Substitutions in a nanobody against a Panacea domain protein

The target was an antitoxin SocA-like Panacea domain-containing protein from an unclassified Candidatus Kentron. Its site combined a largely hydrophobic helical surface with neighboring loops that offered backbone groups and acidic side chains. All structures here were modeled, and every effect on binding was a prediction drawn from them.

Target sequence: MNRIIEDCLELLDGVSSSIRLKRGTVVSAEIMQSAYFLGWIHGFVTSNVVWRCMYKFDKPTMGFTIDGVLNSYFGEDADEKIERIESLLSNQNPEFLEGLDKGKVVADVIAGEIPERHPIVNAARKKLREWGHDPDARENTGRFFGVLVKVSLEDYFAPDWHKKSINIE

Starting nanobody: QVQLVESGGGLVQAGGTLKLSCAASGSSISEYFLAWYRQAPGKQRELVASIKRNGGINYADSVKGRFTISKDNAENTLYLRMNSLKPEDTAVYYCKAFRNGLLSFSEYWGQGTQVTVSS

Predicted structure:
């Protein structure tokens, strides 16, 4: 359980660092509050934990593990972010569900459960090939993960993204 | 949502061969991660073999080279061919279908089929 939490947090730290490096700033509070980002995080965390626990599955243990990852990731803001996630999920917010789907796919790919026809998998493979890398070669697994994060998360937060994510108005 | 029924178990001499089938209904097996598990009396249920949606196959070390997992999407059936059977392979064998869905996961088990390997 601790190892699963630690591994998931390490991957999420890489995601946050990648966004920060490409934008030159800390992931903004506005991004962190957005329905898409919260969906992506929730989908990534839940799917990652499920794949890691499925062989010796204990449903309460999975729930505690997911909660442990989310609480540690959001830190001081965890209660607020988890409450917002629950609300967005309950209301089936479309931006949340879009993020959820994409974050889940990234976790599925890491688990070796590649949804071969999913648009972000296709997009990531296309970008790798354009950059001269074979997306199926073992040595490119880290690059593939990085491109999946880019096409599923970083690219969503292009200029004017805030008009898509929540009722700002 | 999917129902699973195992068949093909029985009594066999050590060194023998059996082929287990897991017939699915209600949904296509192409949508699922599929696996065979076994449980010997007084022991924990253990993974025997799995086949991912993308076709990736995994085997427990104790059965590598002797067992073969396969599926037939047209017949909606999962198979386990067991060669060179040993007394320690004696167990109830279960098939499992697993789906890690968008909002929740789903796990479905068959009722199991007994395999007994005599020395």

Numbering ran sequentially along each chain, not by an antibody scheme. At the start, binder F33 in CDR1 and F98 in CDR3 lay against target W51 and M54, while framework L47 met target Y55. CDR2 reached the target loop around G112.

1. As a result of N100->H in CDR3, predicted affinity decreased. The asparagine had hydrogen-bonded to target S47, rested against V50 and W51, and bonded through its backbone to K104. The variant could not be placed reliably, perhaps because a bulkier ring did not fit where the small amide had.

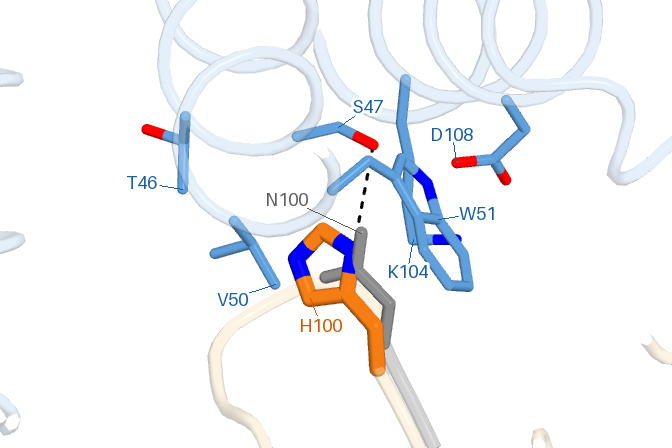
N100->H near target S47, V50, W51 and K104, with the old side chain gray, the new one orange and target residues blue. The close-ups each come from a single predicted structure, whose polar contacts are dashed; the description keeps to bonds found in a majority of the models.

2. Incorporating K52->Q + K96->W + L102->W was predicted to reduce affinity. Binder K52 in CDR2 and K96 in CDR3 had hydrogen-bonded to the target backbone at A111 and M54, respectively, while L102 in CDR3 lay against target L100 and D101. No dependable pose emerged, and no single substitution could be blamed.

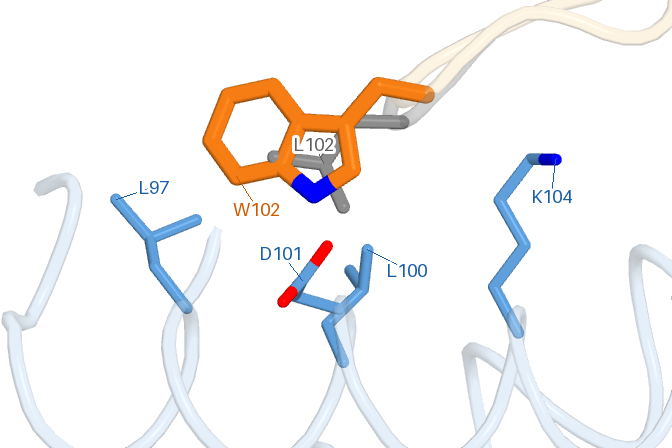
L102->W near target L97, L100, D101 and K104.

3. After L102->F, the modeled binder held the target more loosely than the best design so far did. Its placement became uncertain, suggesting that the helix surface at target L100 and D101 suited a branched leucine better than a broad aromatic ring.

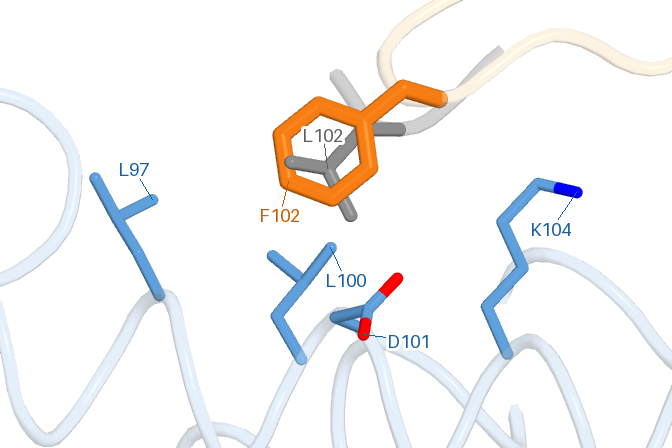
L102->F beside target L97, L100, D101 and K104.

4. As a result of K52->N + N100->H + L102->G, computed affinity fell. The new contacts were unresolved. Glycine left no side chain to meet target L100 and D101, but the histidine, already unfavorable alone, may have been enough to explain the loss.

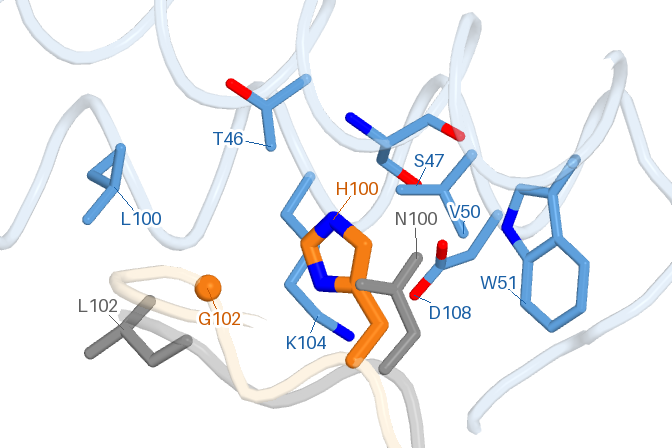
N100->H and L102->G with target S47, W51, L100 and K104.

5. Incorporating G101->E + L103->W + F105->I in CDR3 lowered predicted affinity. Binder G101 had only grazed target K104, and L103 a group of target leucines, whereas F105 had leaned on target V50, K59 and M62. Enlarging the two marginal residues may have disturbed the loop, though no trustworthy pose was available to show it.

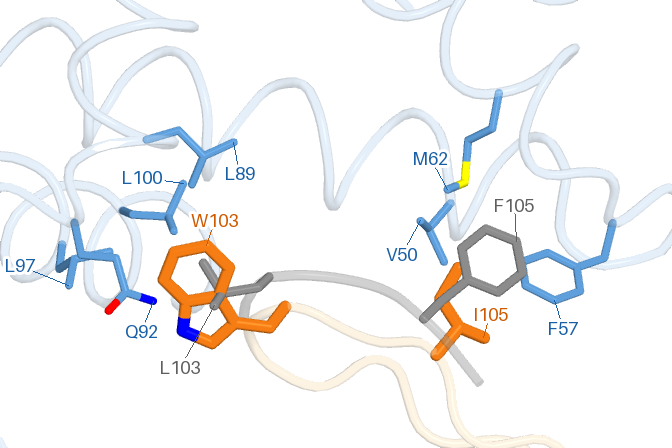
F105->I and L103->W with target V50, F57, M62, L89 and L97.

6. After L102->Y + L103->F + F105->Y, the binder was expected to grip more loosely than the best design so far. It found no settled position. Larger aromatic side chains may have crowded CDR3 against the target helices, consistent with phenylalanine alone at position 102.

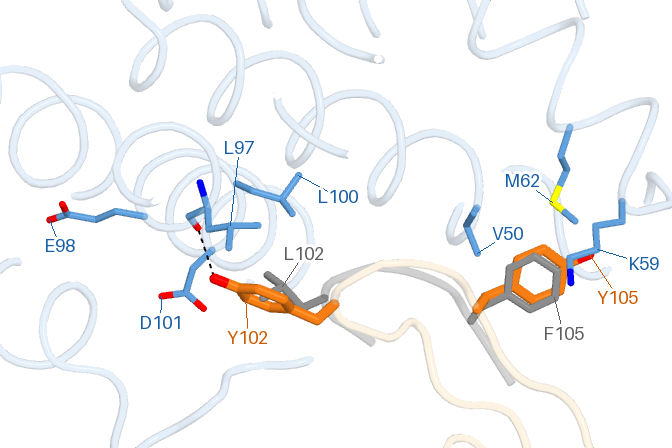
F105->Y and L102->Y near target V50, M62, L100 and D101.

7. As a result of F33->N + F98->Y + F105->I, modeled affinity declined. Between them, the phenylalanines had covered target V50, W51, M54 and Y55. The new arrangement was uncertain, but adding polar groups over this hydrophobic patch was a plausible cost.

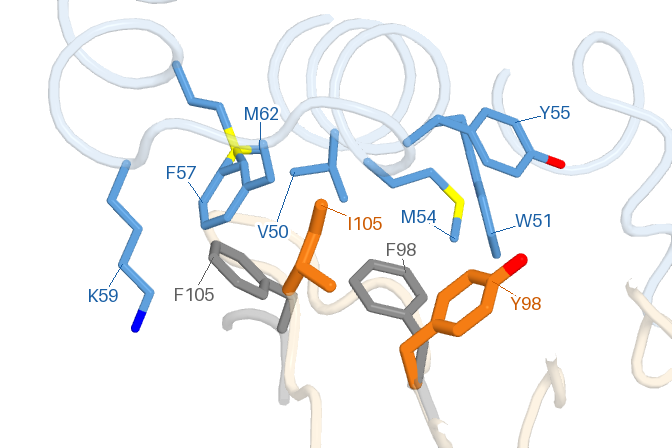
F105->I and F98->Y, laid onto the earlier design's pose, near target V50, W51, M54 and F57.

8. Incorporating R53->Y in CDR2 reduced predicted affinity. The arginine had only brushed target E113, and the variant could not be positioned with confidence. So light a contact did not explain the loss, although attraction to the glutamate's charge may have mattered.

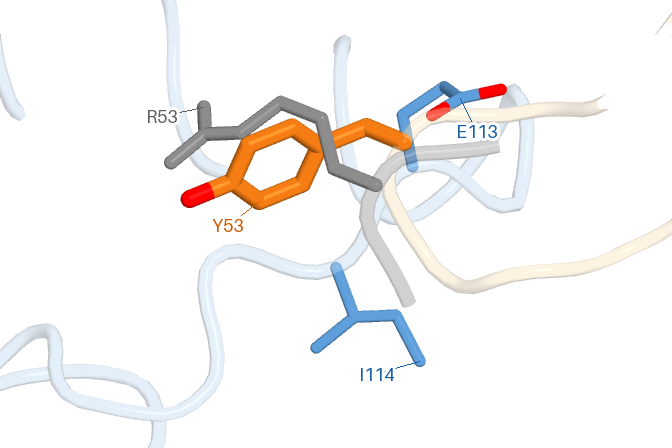
R53->Y beside target E113 and I114.

9. After K52->N + I57->T + N100->H, the computed hold on the target was looser than that of the best design so far. Binder I57 in CDR2 had made no lasting contact, and the variant's pose was unresolved. Losing the asparagine that bonded to target S47 was again a likely contributor.

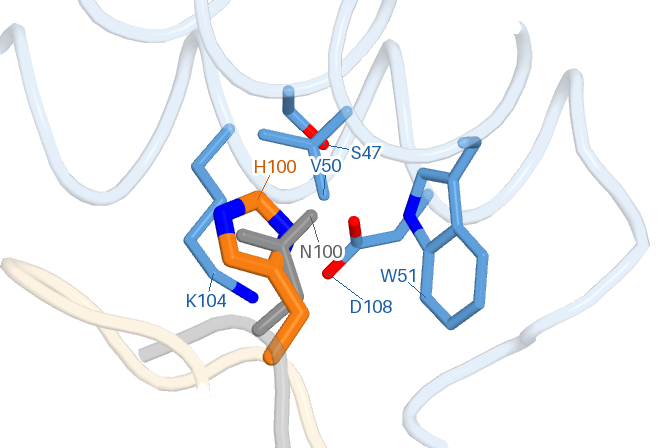
N100->H among target S47, V50, W51, K104 and D108.

10. As a result of S50->A + N100->Y + E107->R, predicted affinity dropped. Binder S50 in CDR2 had skimmed target Y55, and E107 in CDR3 had lacked a steady partner. No reliable placement emerged; tyrosine, like histidine, may have been too large for the space beside target S47 and W51.

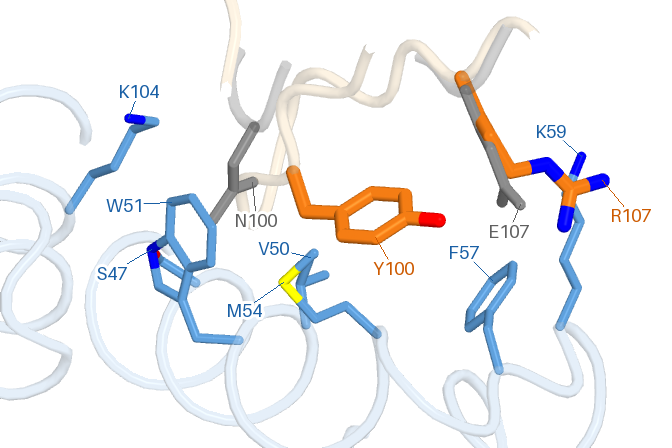
N100->Y and E107->R, laid onto the earlier design's pose, with target S47, W51, F57 and K59.

11. Incorporating L103->I + F105->Y + E107->M weakened predicted binding, so the starting nanobody remained the best design so far. Of the replaced residues, only F105 had made substantial contact, with target V50, K59 and M62. Without a credible pose, the cause stayed open.

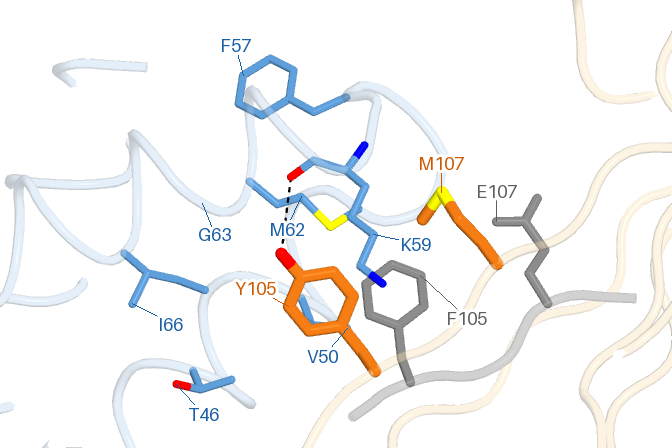
F105->Y and E107->M near target V50, F57, K59 and M62.

12. After F105->V, the modeled binder held on more tightly than the best design so far, and the substitution was carried forward. Valine kept the contact with target V50 and exchanged K59 and M62 for F57. A compact hydrophobic side chain apparently fitted this spot better. The similar isoleucine had appeared only alongside other substitutions, which could have masked its effect.

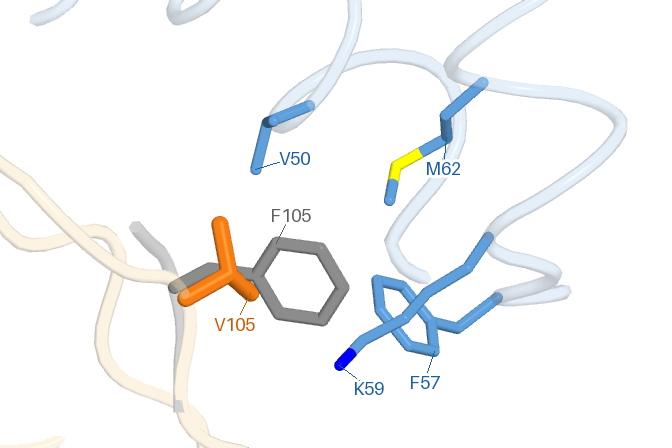
F105->V with target V50, F57, K59 and M62.

13. As a result of I29->V + K52->N + K96->R, predicted affinity increased, and all three were kept. At binder position 52, the hydrogen bond moved from the backbone of target A111 to that of G112, while contact with E113 persisted. Binder R96 preserved the bond to the target M54 backbone, and position 29 in CDR1 still lacked a steady contact. Binder N54 newly touched target I114 and bonded to its backbone. The shorter N52 may have let CDR2 settle against this loop, though its effect was not isolated.

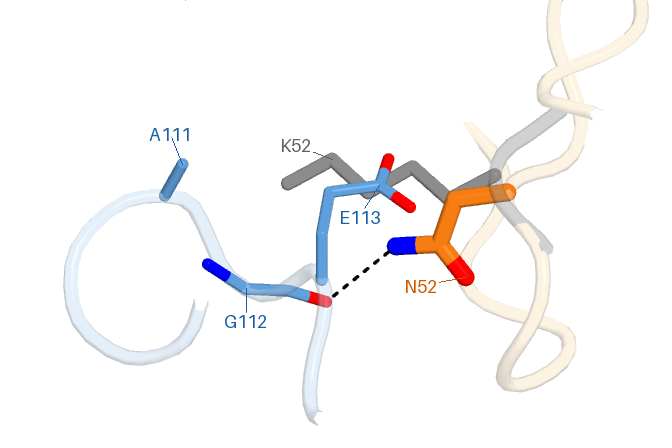
K52->N beside target A111, G112 and E113.

14. Incorporating F33->S + N52->V + E107->D sharply reduced predicted affinity and left no dependable pose. Serine probably could not replace the ring's cover of target M54 and Y55, and valine had no side-chain donor for the target G112 backbone. Binder E107, which had only grazed target F57, seemed a less likely cause.

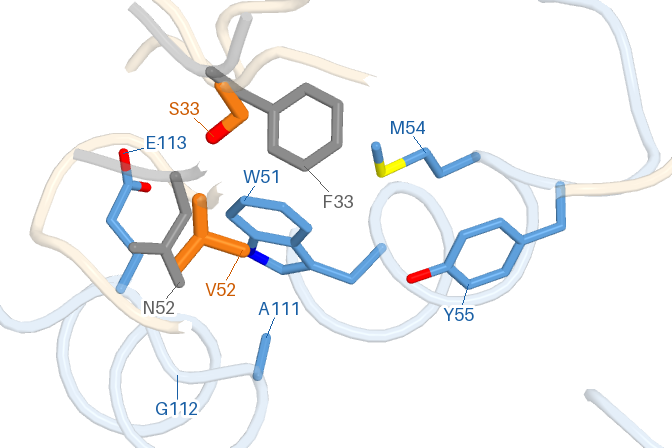
N52->V and F33->S with target M54, Y55, G112 and E113.

15. After N58->E in CDR2, the binder was predicted to hold on about as tightly as the best design so far. Neither side chain engaged the target consistently, which probably explained why the added charge mattered little. The variant was not adopted.

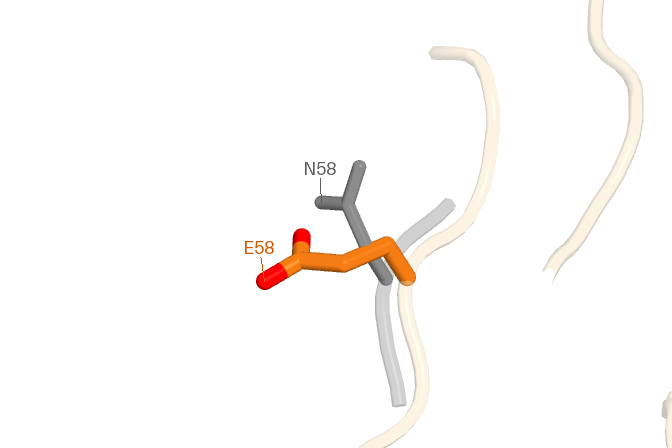
N58->E, with no target residue close enough to be drawn.

16. As a result of F33->R + G56->N + N58->E, computed affinity rose, and this became the best design so far. Arginine retained the contacts with target M54 and Y55 while adding a hydrogen bond to Y55 and a salt bridge to E113. Its hydrocarbon stem could apparently stand in for the ring while its charged tip reached polar partners. In CDR2, previously unengaged position 56 now brushed target G112, and E58 lay against target Y55 and hydrogen-bonded to it. Binder S50 also gained a bond to that tyrosine, and R53 reached target P115. Since E58 alone had been neutral, the gain presumably required at least one of its companions.

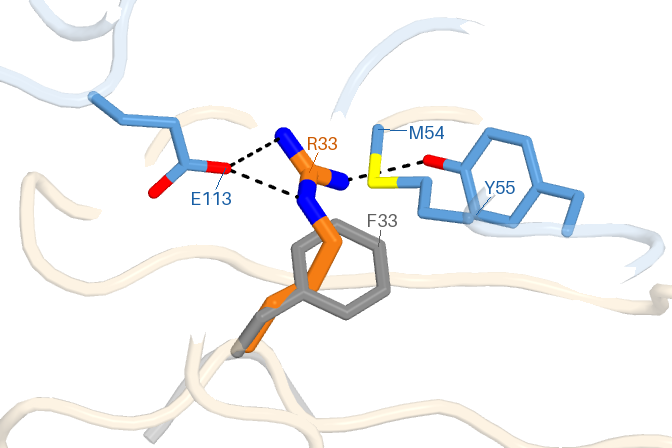
F33->R with target M54, Y55 and E113.

17. Incorporating R33->F + G101->M + V105->S greatly lowered predicted affinity, and the binder could not be placed reliably. Phenylalanine could not form the salt bridge to target E113 or the bond to Y55, and serine offered little hydrophobic surface to target V50 and F57. Methionine added bulk near target K104. Earlier designs had accommodated F33, so that reversal was probably not the whole cause.

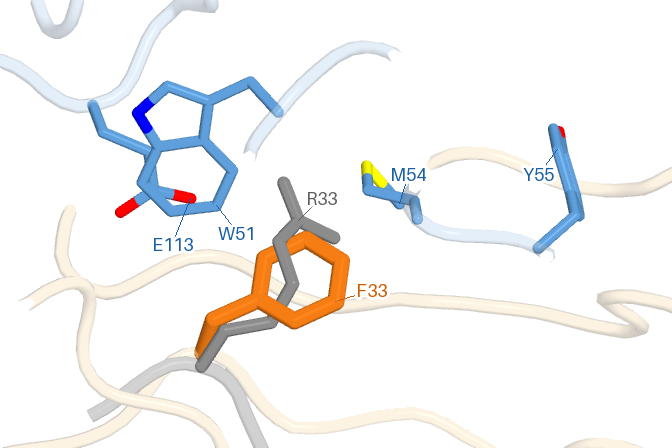
R33->F near target W51, M54, Y55 and E113.

18. After S50->T, the modeled grip was about as tight as that of the best design so far, and serine was retained. Threonine still rested against target Y55 but lost the hydrogen bond, suggesting that this bond added little or that the extra methyl group made up for it.

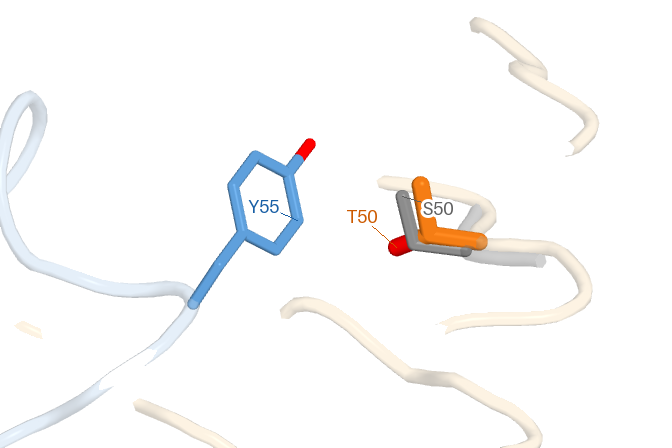
S50->T beside target Y55.

The best design overall was variant 16, which carried I29->V + F33->R + K52->N + G56->N + N58->E + K96->R + F105->V. It was predicted to bind far better than the starting nanobody, and its interface was modeled with confidence.

Final nanobody: QVQLVESGGGLVQAGGTLKLSCAASGSSVSEYRLAWYRQAPGKQRELVASINRNGNIEYADSVKGRFTISKDNAENTLYLRMNSLKPEDTAVYYCRAFRNGLLSVSEYWGQGTQVTVSS

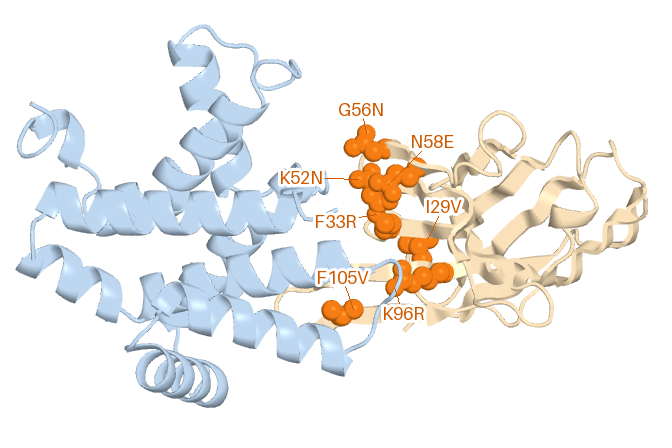
The whole final complex, with the target pale blue, the binder pale orange and side chains that differ from the start as orange spheres.

The predictions favored a binder that covered the target's hydrophobic patch without excess bulk. In CDR3, this meant aromatic F98 over target V50, W51, M54 and F57, compact V105 beside it, a small amide at 100 to bond with target S47, and leucine at 102 against target L100 and D101. A long basic residue at 96 bonded to the target M54 backbone.

Around that patch, the favored combinations supplied polar partners. Binder R33 bridged target Y55 and E113, while Y37, L47, E58 and either serine or threonine at 50 surrounded that tyrosine. Binder N52 and N54 bonded to the target loop backbone at G112 and I114, with N54 also reaching target E116. The predictions disfavored histidine at binder position 100, phenylalanine at 102 and tyrosine at 53, each on its own. The largest predicted losses came from combinations that put serine at 33 or 105, against hydrophobic target surface, while also removing a polar link to the target loop.